# A nanobody against a Lachnospiraceae lysozyme

Our target is a lysozyme from Lachnospiraceae, possibly a single domain of it: MIDVRRAVIKLDGFAEDDAEDIRRCLMTLYSVRVGEQPLDRDFGIDNSFLDRPVNIAKNLFALEVIEKTKKYEKRAEVDKVEYEFQKTGQMIPIIYLKKRGDEA

Our starting nanobody is: QVQLVESGGGLVQAGGSLRLSCAASGSTSSIDAMGWYRQAPGKQRDFLAVILDGGETLYADSVKGRFTISRDNAKNTAYLQMNSLKVEDTAVYYCAAYQFEDTVKEYWGQGTQVTVSS

Here is the predicted structure of the unmutated complex.
């Protein structure tokens, strides 16, 4: 099972002040479940698929993180998502982000 | 580099059906997921459906039961069968493809217009 709340955020290429601000924003974004914010029900991560088989859950989680980061943290772009497997059978996602480029 | 071309859009009466196709070309051997999104004028892009390399699917609640995503891995083509269409389904429909193996790579088509008339 992917443990979204323990996600590790790794930023590359940001000024120190920007990096700390971006990290705080992303930690909030990734820790909130979709529908929990009454003023913006799309804010946060949809966790409905995290109990699926591990290979399926990984790909769906990556997609969710990519899309939500684009929407809510425009200074950053997801570069890759890796997973650290725990003895408990949990996986801790490691989310690598870089400065967003000008090209789409 | 992956290029995506959507097709199958057009004008349809409410209650009707359309089938969209998205053909991928280029470096397609490691496409992990293909998906469909839509964007109505003045609105944000909405997720509709995604299909993984192994055939597993996920749907937005708003289209569950009416839309079906499928793919032909040999042709690197994803399909979106849209049934029981409503005026609210009017939008530009976009195909996306994703590669996760090393760095994340995402590719987008130029979109195809779907217009549902009452």
């Amino acid at each position: 099972m992917i443990d979204v709340r323990r996600a590790v955020i790794k930023l590359d290429g940001f000024a120190e002040d920007d990096a700390e601000d971006i990290r705080r924003c992303l930690m909030t974004l990734y820790s909130v479940r979709v529908g929990e914010q009454p003023l913006d029900r799309d804010f946060g991560i949809d966790n409905s698929f995290l109990d699926r088989p591990v290979n399926i859950a990984k790909n769906l989680f990556a997609l969710e993180v990519i899309e939500k980061t684009k929407k809510y943290e425009k200074r950053a772009e997801v570069d890759k998502v890796e997973y650290e497997f725990q003895k408990t059978g949990q996986m801790i996602p490691i989310i690598y982000l870089k400065k967003r480029g000008d090209e789409a | 580099q992956v290029q995506l071309v959507e097709s199958g859009g057009g004008l349809v009466q409410a209650g009707g059906s359309l089938r969209l196709s998205c053909a991928a070309s280029g470096s397609t051997s490691s496409i992990d997921a293909m998906g469909w999104y839509r964007q109505a004028p003045g609105k944000q892009r909405d997720f509709l459906a995604v299909i993984l390399d192994g055939g597993e699917t996920l749907y937005a609640d708003s289209v569950k039961g009416r839309f079906t995503i499928s793919r032909d891995n040999a042709k690197n083509t994803a399909y979106l069968q849209m049934n029981s269409l409503k005026v609210e389904d009017t939008a530009v429909y976009y195909c996306a493809a994703y590669q996760f193996e090393d760095t994340v790579k995402e590719y987008w088509g130029q979109g195809t217009q779907v217009t549902v008339s009452s």

Let's look at the site, numbering each chain sequentially rather than by an antibody scheme. The target offers a helical face, with hydrophobic Ile56, Leu60, Ala62, Leu63 and Ile66 beside polar Asn59, Glu67 and Lys70. A strand runs nearby, from Val78 through Asp79 and Lys80 to Val81, and Arg52 sits in a loop. The nanobody's CDR2 covers the Ile56 end, while CDR3 spans helix and strand.

Everything we say about binding is estimated from computed structures, and none of it has been tested in the laboratory. In each round we mutate the nanobody and compare it with the running best, initially the starting design.

## Round 1: Thr103→Ser

We begin in CDR3, where Thr103 rests against the target's Asp79. Serine keeps the hydroxyl and drops the methyl group.

Predicted affinity is essentially unchanged, so threonine stays. Serine still touches Asp79, suggesting that the methyl contributes little.

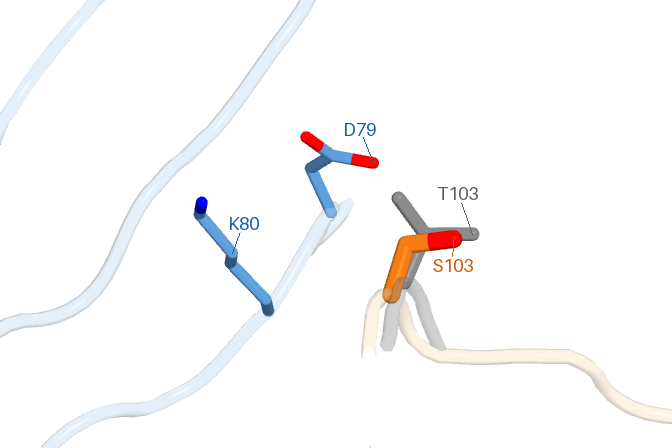
Thr103→Ser beside target Asp79 and Lys80, with the old side chain gray, the new one orange and target residues blue. In every panel, a dashed line is a polar contact in that particular model; the text follows the consensus of the predictions, so the two can differ.

## Round 2: Glu56→Asp and Asp102→Asn

In CDR2, we shorten Glu56, which contacts the target's Ile56. In CDR3, we neutralize Asp102, which grazes the target's Lys80.

Predicted affinity increases, and this pair becomes the running best. Asp56 keeps the Ile56 contact, while Asn102 brushes both Asp79 and Lys80. Removing a negative charge near Asp79 may help, but the contacts change little and we cannot credit either mutation alone.

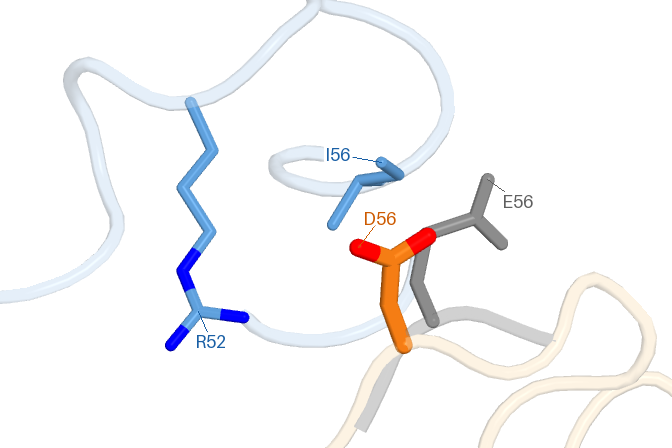
Glu56→Asp with target Arg52 and Ile56.

## Round 3: Val104→Pro

Val104 in CDR3 does two things. It packs against the target's Ile66 and Asp79, and its backbone hydrogen-bonds to the backbone of Asp79.

With proline, predicted affinity decreases sharply, and no reliable binding arrangement emerges. Proline lacks an amide hydrogen and constrains the chain, so it probably disrupts pairing with the target strand. We keep valine.

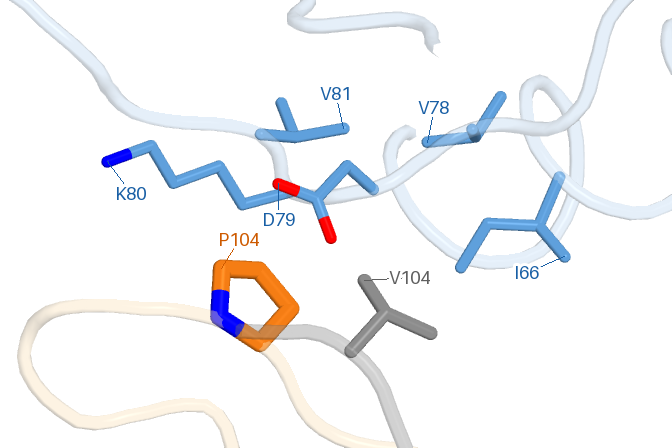
Val104→Pro with target Ile66 and Val78 through Val81.

## Round 4: Phe100→Ser

Also in CDR3, Phe100 lays its ring across the target's Asn59, Ala62, Leu63 and Ile66.

Serine brings a large decrease in predicted affinity and leaves the complex uncertain. A small polar side chain presumably cannot cover this mostly hydrophobic patch, and Phe100 remains.

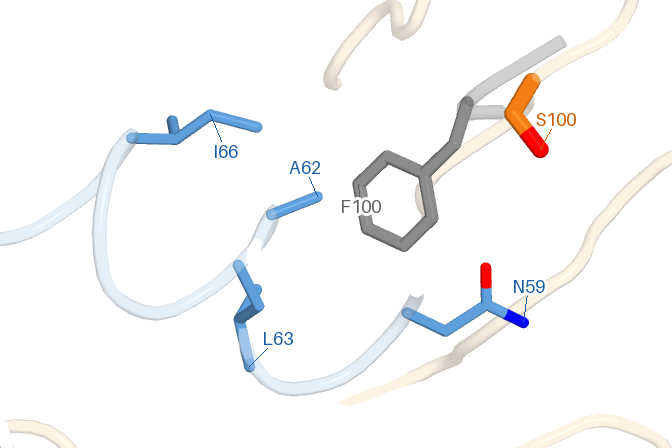
Phe100→Ser, overlaid on the earlier design's pose, with target Asn59, Ala62, Leu63 and Ile66.

## Round 5: Leu58→Tyr and Phe100→Trp

Now we enlarge two side chains: Leu58 in CDR2, which touches the target's Phe49 and Leu60, and Phe100 on its helical patch.

Predicted affinity decreases greatly, with no dependable placement of the nanobody. Either new ring could crowd the interface, and we discard both without knowing which is responsible.

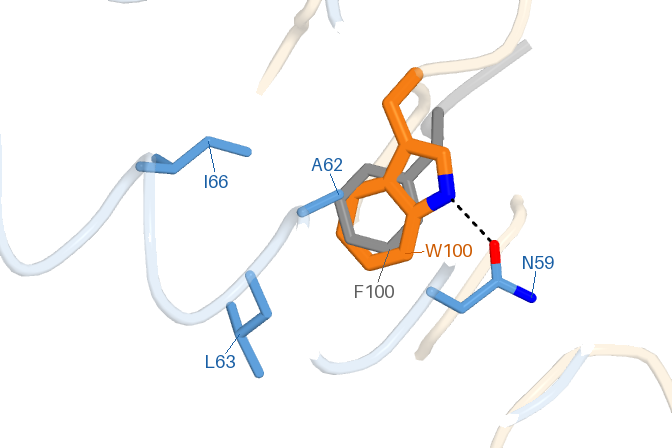
Phe100→Trp with target Asn59, Ala62, Leu63 and Ile66.

## Round 6: Leu52→Ile

Leu52 in CDR2 nestles against the target's Ile56, Asn59 and Leu60. Isoleucine is the same size but branches closer to the backbone.

Predicted affinity decreases, so leucine stays. Ile52 retains Asn59 and Leu60 but loses Ile56. The nanobody's Asp56 gains a salt bridge to the target's Arg52, which apparently does not make up for the lost packing.

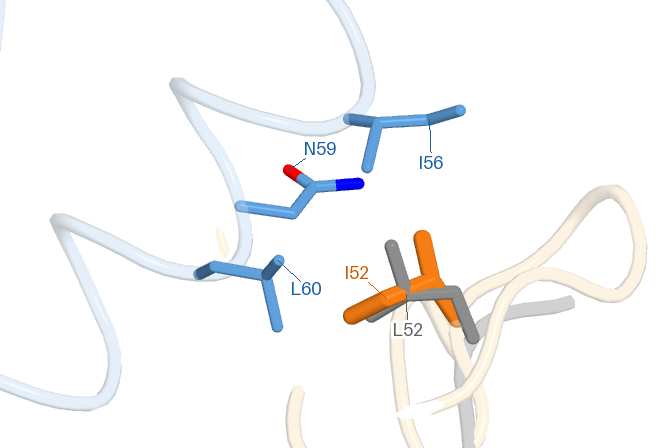
Leu52→Ile with target Ile56, Asn59 and Leu60.

## Round 7: Phe100→Trp and Val104→Pro

Here we alter both Phe100, on the target helix, and Val104, which links the target's Ile66 and Asp79.

The decrease in predicted affinity is large, the pose is unresolved, and we drop the pair. Proline had this effect alone, so we learn only that tryptophan does not rescue it.

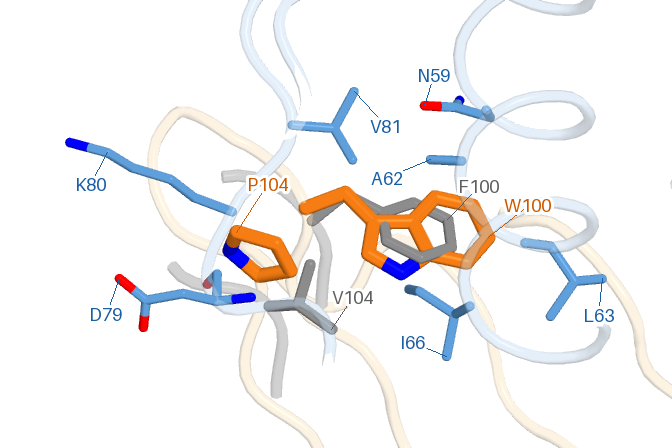
Phe100→Trp and Val104→Pro with target Asn59, Ala62, Leu63, Ile66 and Asp79 through Val81.

## Round 8: Thr103→Tyr and Val104→Tyr

Thr103 and Val104 both lie against the target's Asp79, with Val104 also reaching Ile66.

Predicted affinity decreases steeply, and the nanobody finds no convincing position. Adjacent tyrosines may be too bulky to let the backbones meet, though we cannot separate their effects. Neither is kept.

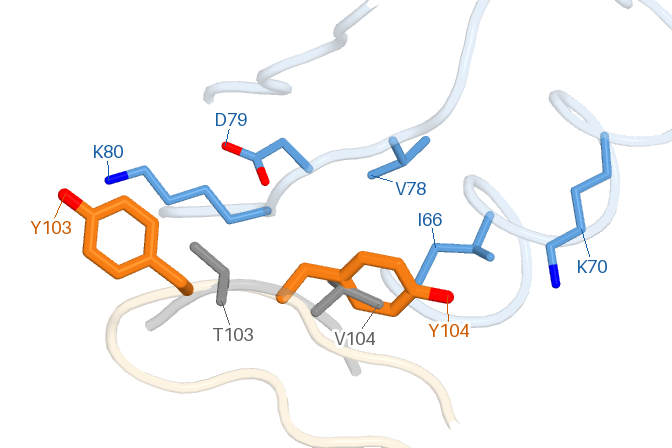
Thr103→Tyr and Val104→Tyr with target Ile66, Lys70 and Val78 through Lys80.

## Round 9: Tyr98→Met and Val104→Lys

Tyr98 in CDR3 leans on the target's Leu63 and hydrogen-bonds to Glu67. We replace it along with Val104, the partner of target Ile66 and Asp79.

We see a large decrease in predicted affinity, without a trustworthy complex. Losing the ring could be responsible, as could placing a charge beside Ile66. The running best stands.

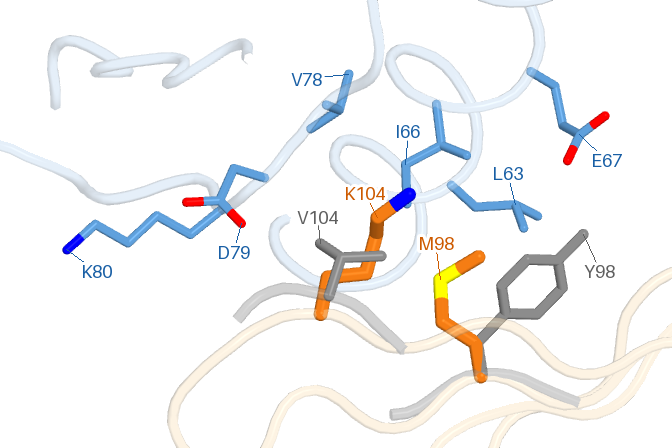
Tyr98→Met and Val104→Lys, overlaid on the earlier design's pose, with target Leu63, Ile66, Glu67 and Val78 through Lys80.

## Round 10: Tyr98→Met

Next we change only Tyr98, with its contacts to target Leu63 and Glu67.

Predicted affinity again decreases sharply, and the pose is uncertain. Methionine is therefore enough to do the damage, perhaps because a flexible chain cannot stand in for a broad, rigid ring. We retain tyrosine.

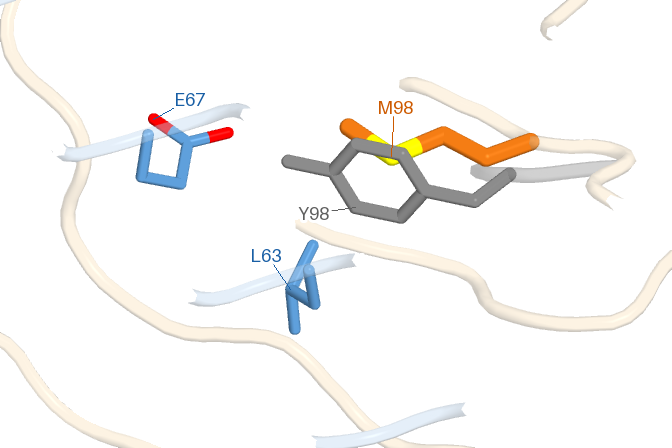
Tyr98→Met with target Leu63 and Glu67.

## Round 11: Tyr98→Asp and Asn102→Ser

We exchange Tyr98, beside target Leu63 and Glu67, for an acid. We also shorten Asn102, which lightly touches target Asp79 and Lys80.

This variant shows a steep decrease in predicted affinity and no clear binding mode, so we set it aside. Aspartate would remove the ring and could repel Glu67, while serine's contribution is unknown.

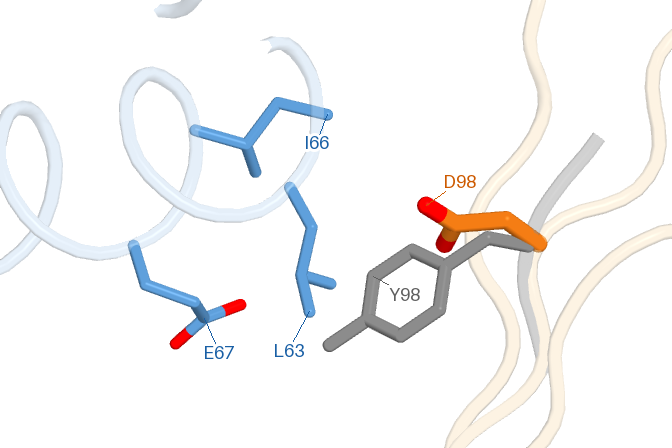
Tyr98→Asp, overlaid on the earlier design's pose, with target Leu63, Ile66 and Glu67.

## Round 12: Tyr98→Thr

Threonine offers a hydroxyl on a much shorter side chain where Tyr98 meets the target's Leu63 and Glu67.

Predicted affinity decreases greatly, with no reliable pose, and tyrosine stays. Threonine is probably too short to span the space the ring fills.

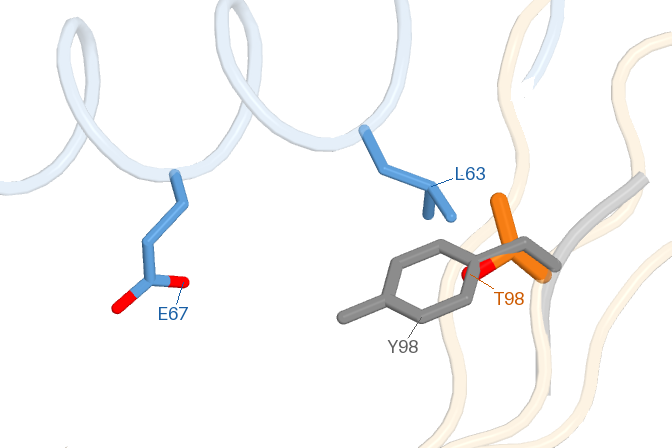
Tyr98→Thr with target Leu63 and Glu67.

## Round 13: Asp32→Leu and Val104→Met

Asp32 in CDR1 only skims the target's Asn59. We make it hydrophobic and lengthen Val104, which sits against target Ile66 and Asp79.

The result is a large decrease in predicted affinity and an unresolved complex. Methionine may fit worse than a compact, branched residue, but the change at 32 could also be responsible. We keep neither.

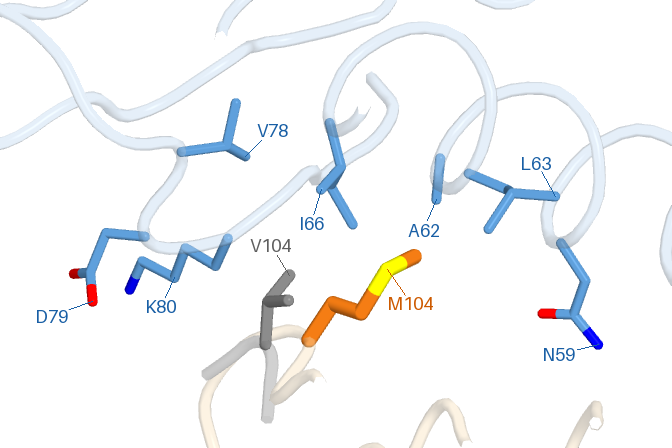
Val104→Met, overlaid on the earlier design's pose, with target Asn59, Ala62, Leu63, Ile66 and Val78 through Lys80.

## Round 14: Tyr98→Trp and Val104→Ile

We enlarge the ring of Tyr98, which contacts target Leu63 and Glu67, and add a carbon to Val104, against target Ile66 and Asp79.

Predicted affinity increases, giving us a new running best. Trp98 packs on Leu63 without the hydrogen bond to Glu67, so that bond appears dispensable here. Ile104 preserves valine's contacts, including the backbone bond, and adds Lys80, while the nanobody's Phe100 loses touch with Ile66. Fuller packing from similar shapes may explain the gain, which we can assign only to the pair.

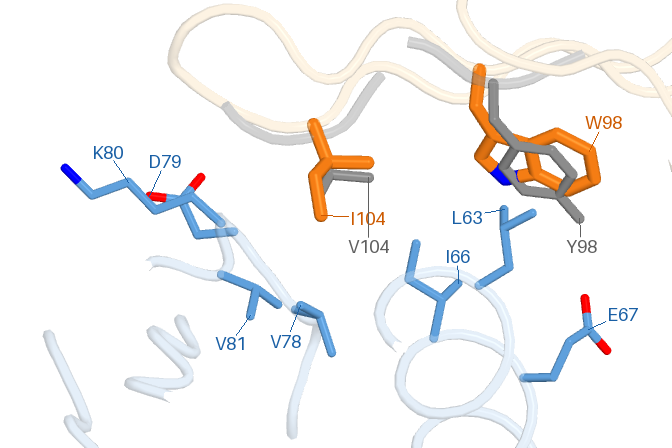
Tyr98→Trp and Val104→Ile with target Leu63, Ile66, Glu67 and Val78 through Val81.

## Round 15: Phe100→Trp and Ile104→Pro

Phe100 now touches the target's Asn59, Ala62 and Leu63. Ile104 contacts Ile66, Asp79 and Lys80, with its backbone bonded to Asp79.

Predicted affinity decreases sharply, and no credible pose remains. Proline probably disturbs the strand pairing again, although tryptophan may contribute. We discard both.

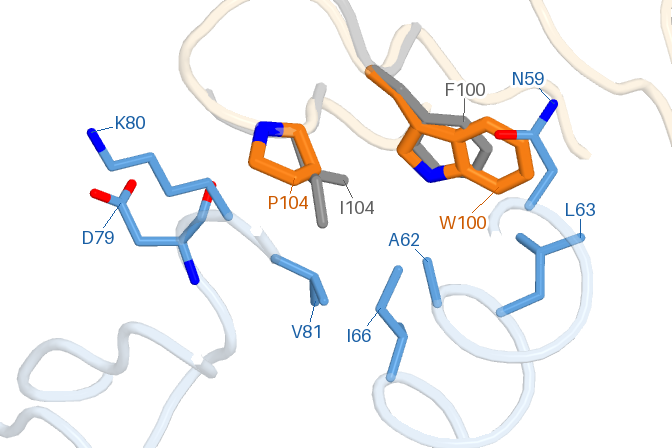
Phe100→Trp and Ile104→Pro, overlaid on the earlier design's pose, with target Asn59, Ala62, Leu63, Ile66 and Asp79 through Val81.

## Round 16: Phe100→Trp

This time we mutate only Phe100, over target Asn59, Ala62 and Leu63.

The decrease in predicted affinity is large, though we do have a pose to inspect. Trp100 touches Asn59 and Leu63 and gains a hydrogen bond to Asn59, but loses Ala62. The bigger ring seems unable to settle as phenylalanine does, so Phe100 stays.

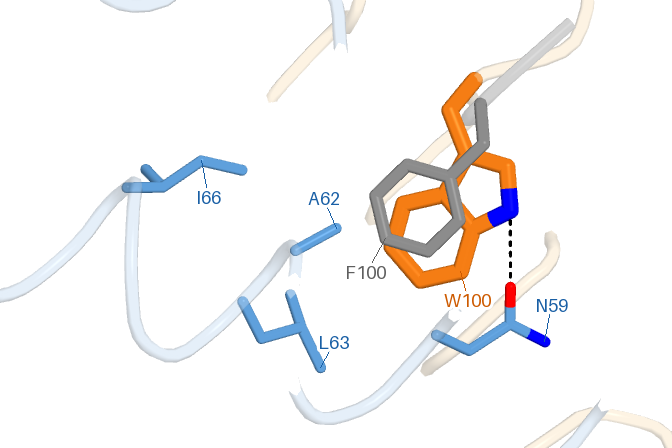
Phe100→Trp with target Asn59, Ala62, Leu63 and Ile66.

## Round 17: Ala33→Ile

In CDR1, little Ala33 just reaches the target's Leu63.

With isoleucine, predicted affinity increases, and we carry it forward. Ile33 packs against both Asn59 and Leu63, probably filling space that alanine leaves empty. CDR3 adjusts too: Phe100 trades Leu63 for Ile66, and Ile104 gains the target's Val78.

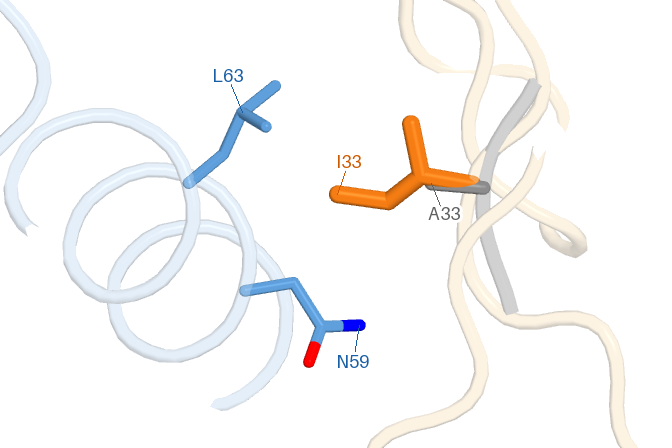
Ala33→Ile with target Asn59 and Leu63.

## Round 18: Asp56→Met and Trp98→Val

The nanobody's Asp56 touches the target's Ile56, while Trp98 covers target Leu63.

Predicted affinity decreases greatly, leaving the placement uncertain and the running best unchanged. Losing the ring at 98 is a plausible cause, given the earlier nonaromatic replacements, but methionine's effect is not isolated.

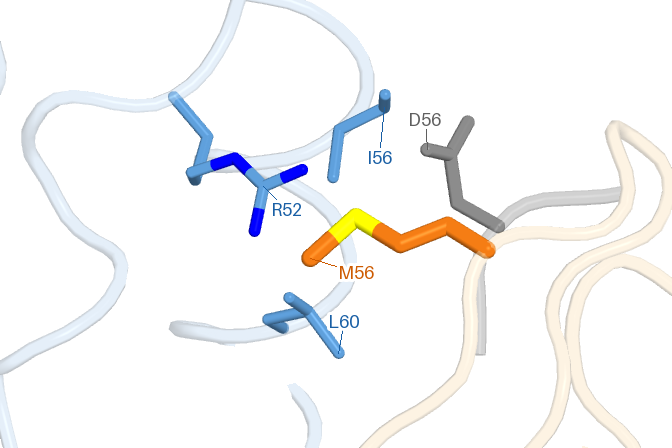
Asp56→Met with target Arg52, Ile56 and Leu60.

## Round 19: Thr103→Ser

We revisit Thr103, still against the target's Asp79 but now next to Ile104.

Predicted affinity holds about steady, and we keep threonine. Serine forms a hydrogen bond to Asp79 with no evident benefit, perhaps because water can satisfy these groups equally well.

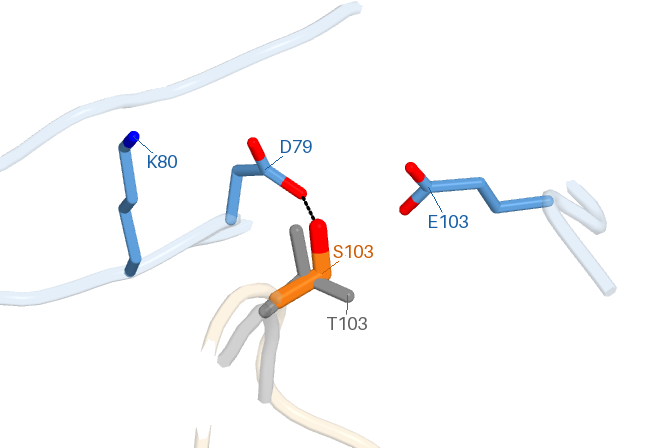
Thr103→Ser with the target's Asp79, Lys80 and Glu103.

## The final design

The overall best comes from round 17 and carries Ala33→Ile, Glu56→Asp, Tyr98→Trp, Asp102→Asn and Val104→Ile. Its interface is confidently modeled, and its predicted affinity is far above the starting design's.

Here is its sequence: QVQLVESGGGLVQAGGSLRLSCAASGSTSSIDIMGWYRQAPGKQRDFLAVILDGGDTLYADSVKGRFTISRDNAKNTAYLQMNSLKVEDTAVYYCAAWQFENTIKEYWGQGTQVTVSS

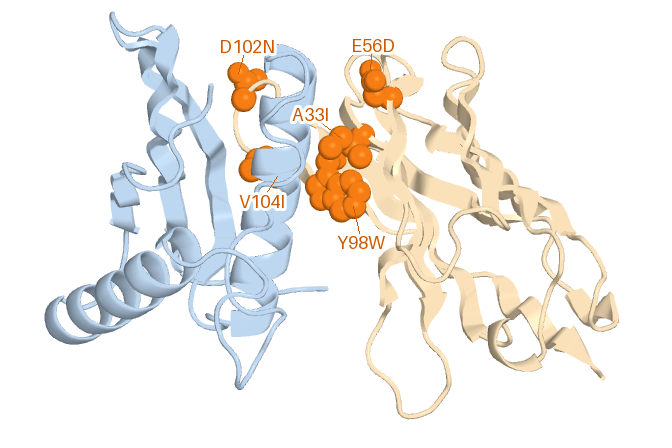
The final complex, with the target pale blue, the nanobody pale orange and side chains that differ from the start as orange spheres.

## What this target wants

The predictions favor closely fitted hydrophobic cover of the target helix. On the nanobody, that means isoleucine at 33 against Asn59 and Leu63, leucine at 52 reaching Ile56 and Leu60, a large aromatic at 98 over Leu63, and phenylalanine at 100 over Ala62 and Ile66.

At the target strand, they favor valine or isoleucine at nanobody position 104, with a backbone free to bond to Asp79. Position 103 accepts threonine or serine, and Asp56 with Asn102 is favored as a pair. Polar contacts complete the modeled interface, though no round probes them directly: nanobody Tyr37 with target Glu67, the Thr57 backbone with Arg52, and Glu106 with Lys70, despite the like-charged Glu67 nearby.

The predictions argue against proline at 104, the nonaromatic replacements tried at 98, serine or tryptophan at 100, and isoleucine at 52. Tyrosine, lysine and methionine at 104 are suspect, but appear only alongside other mutations. Above all, they favor preserving the fit of these side chains over trading it for a new hydrogen bond or salt bridge.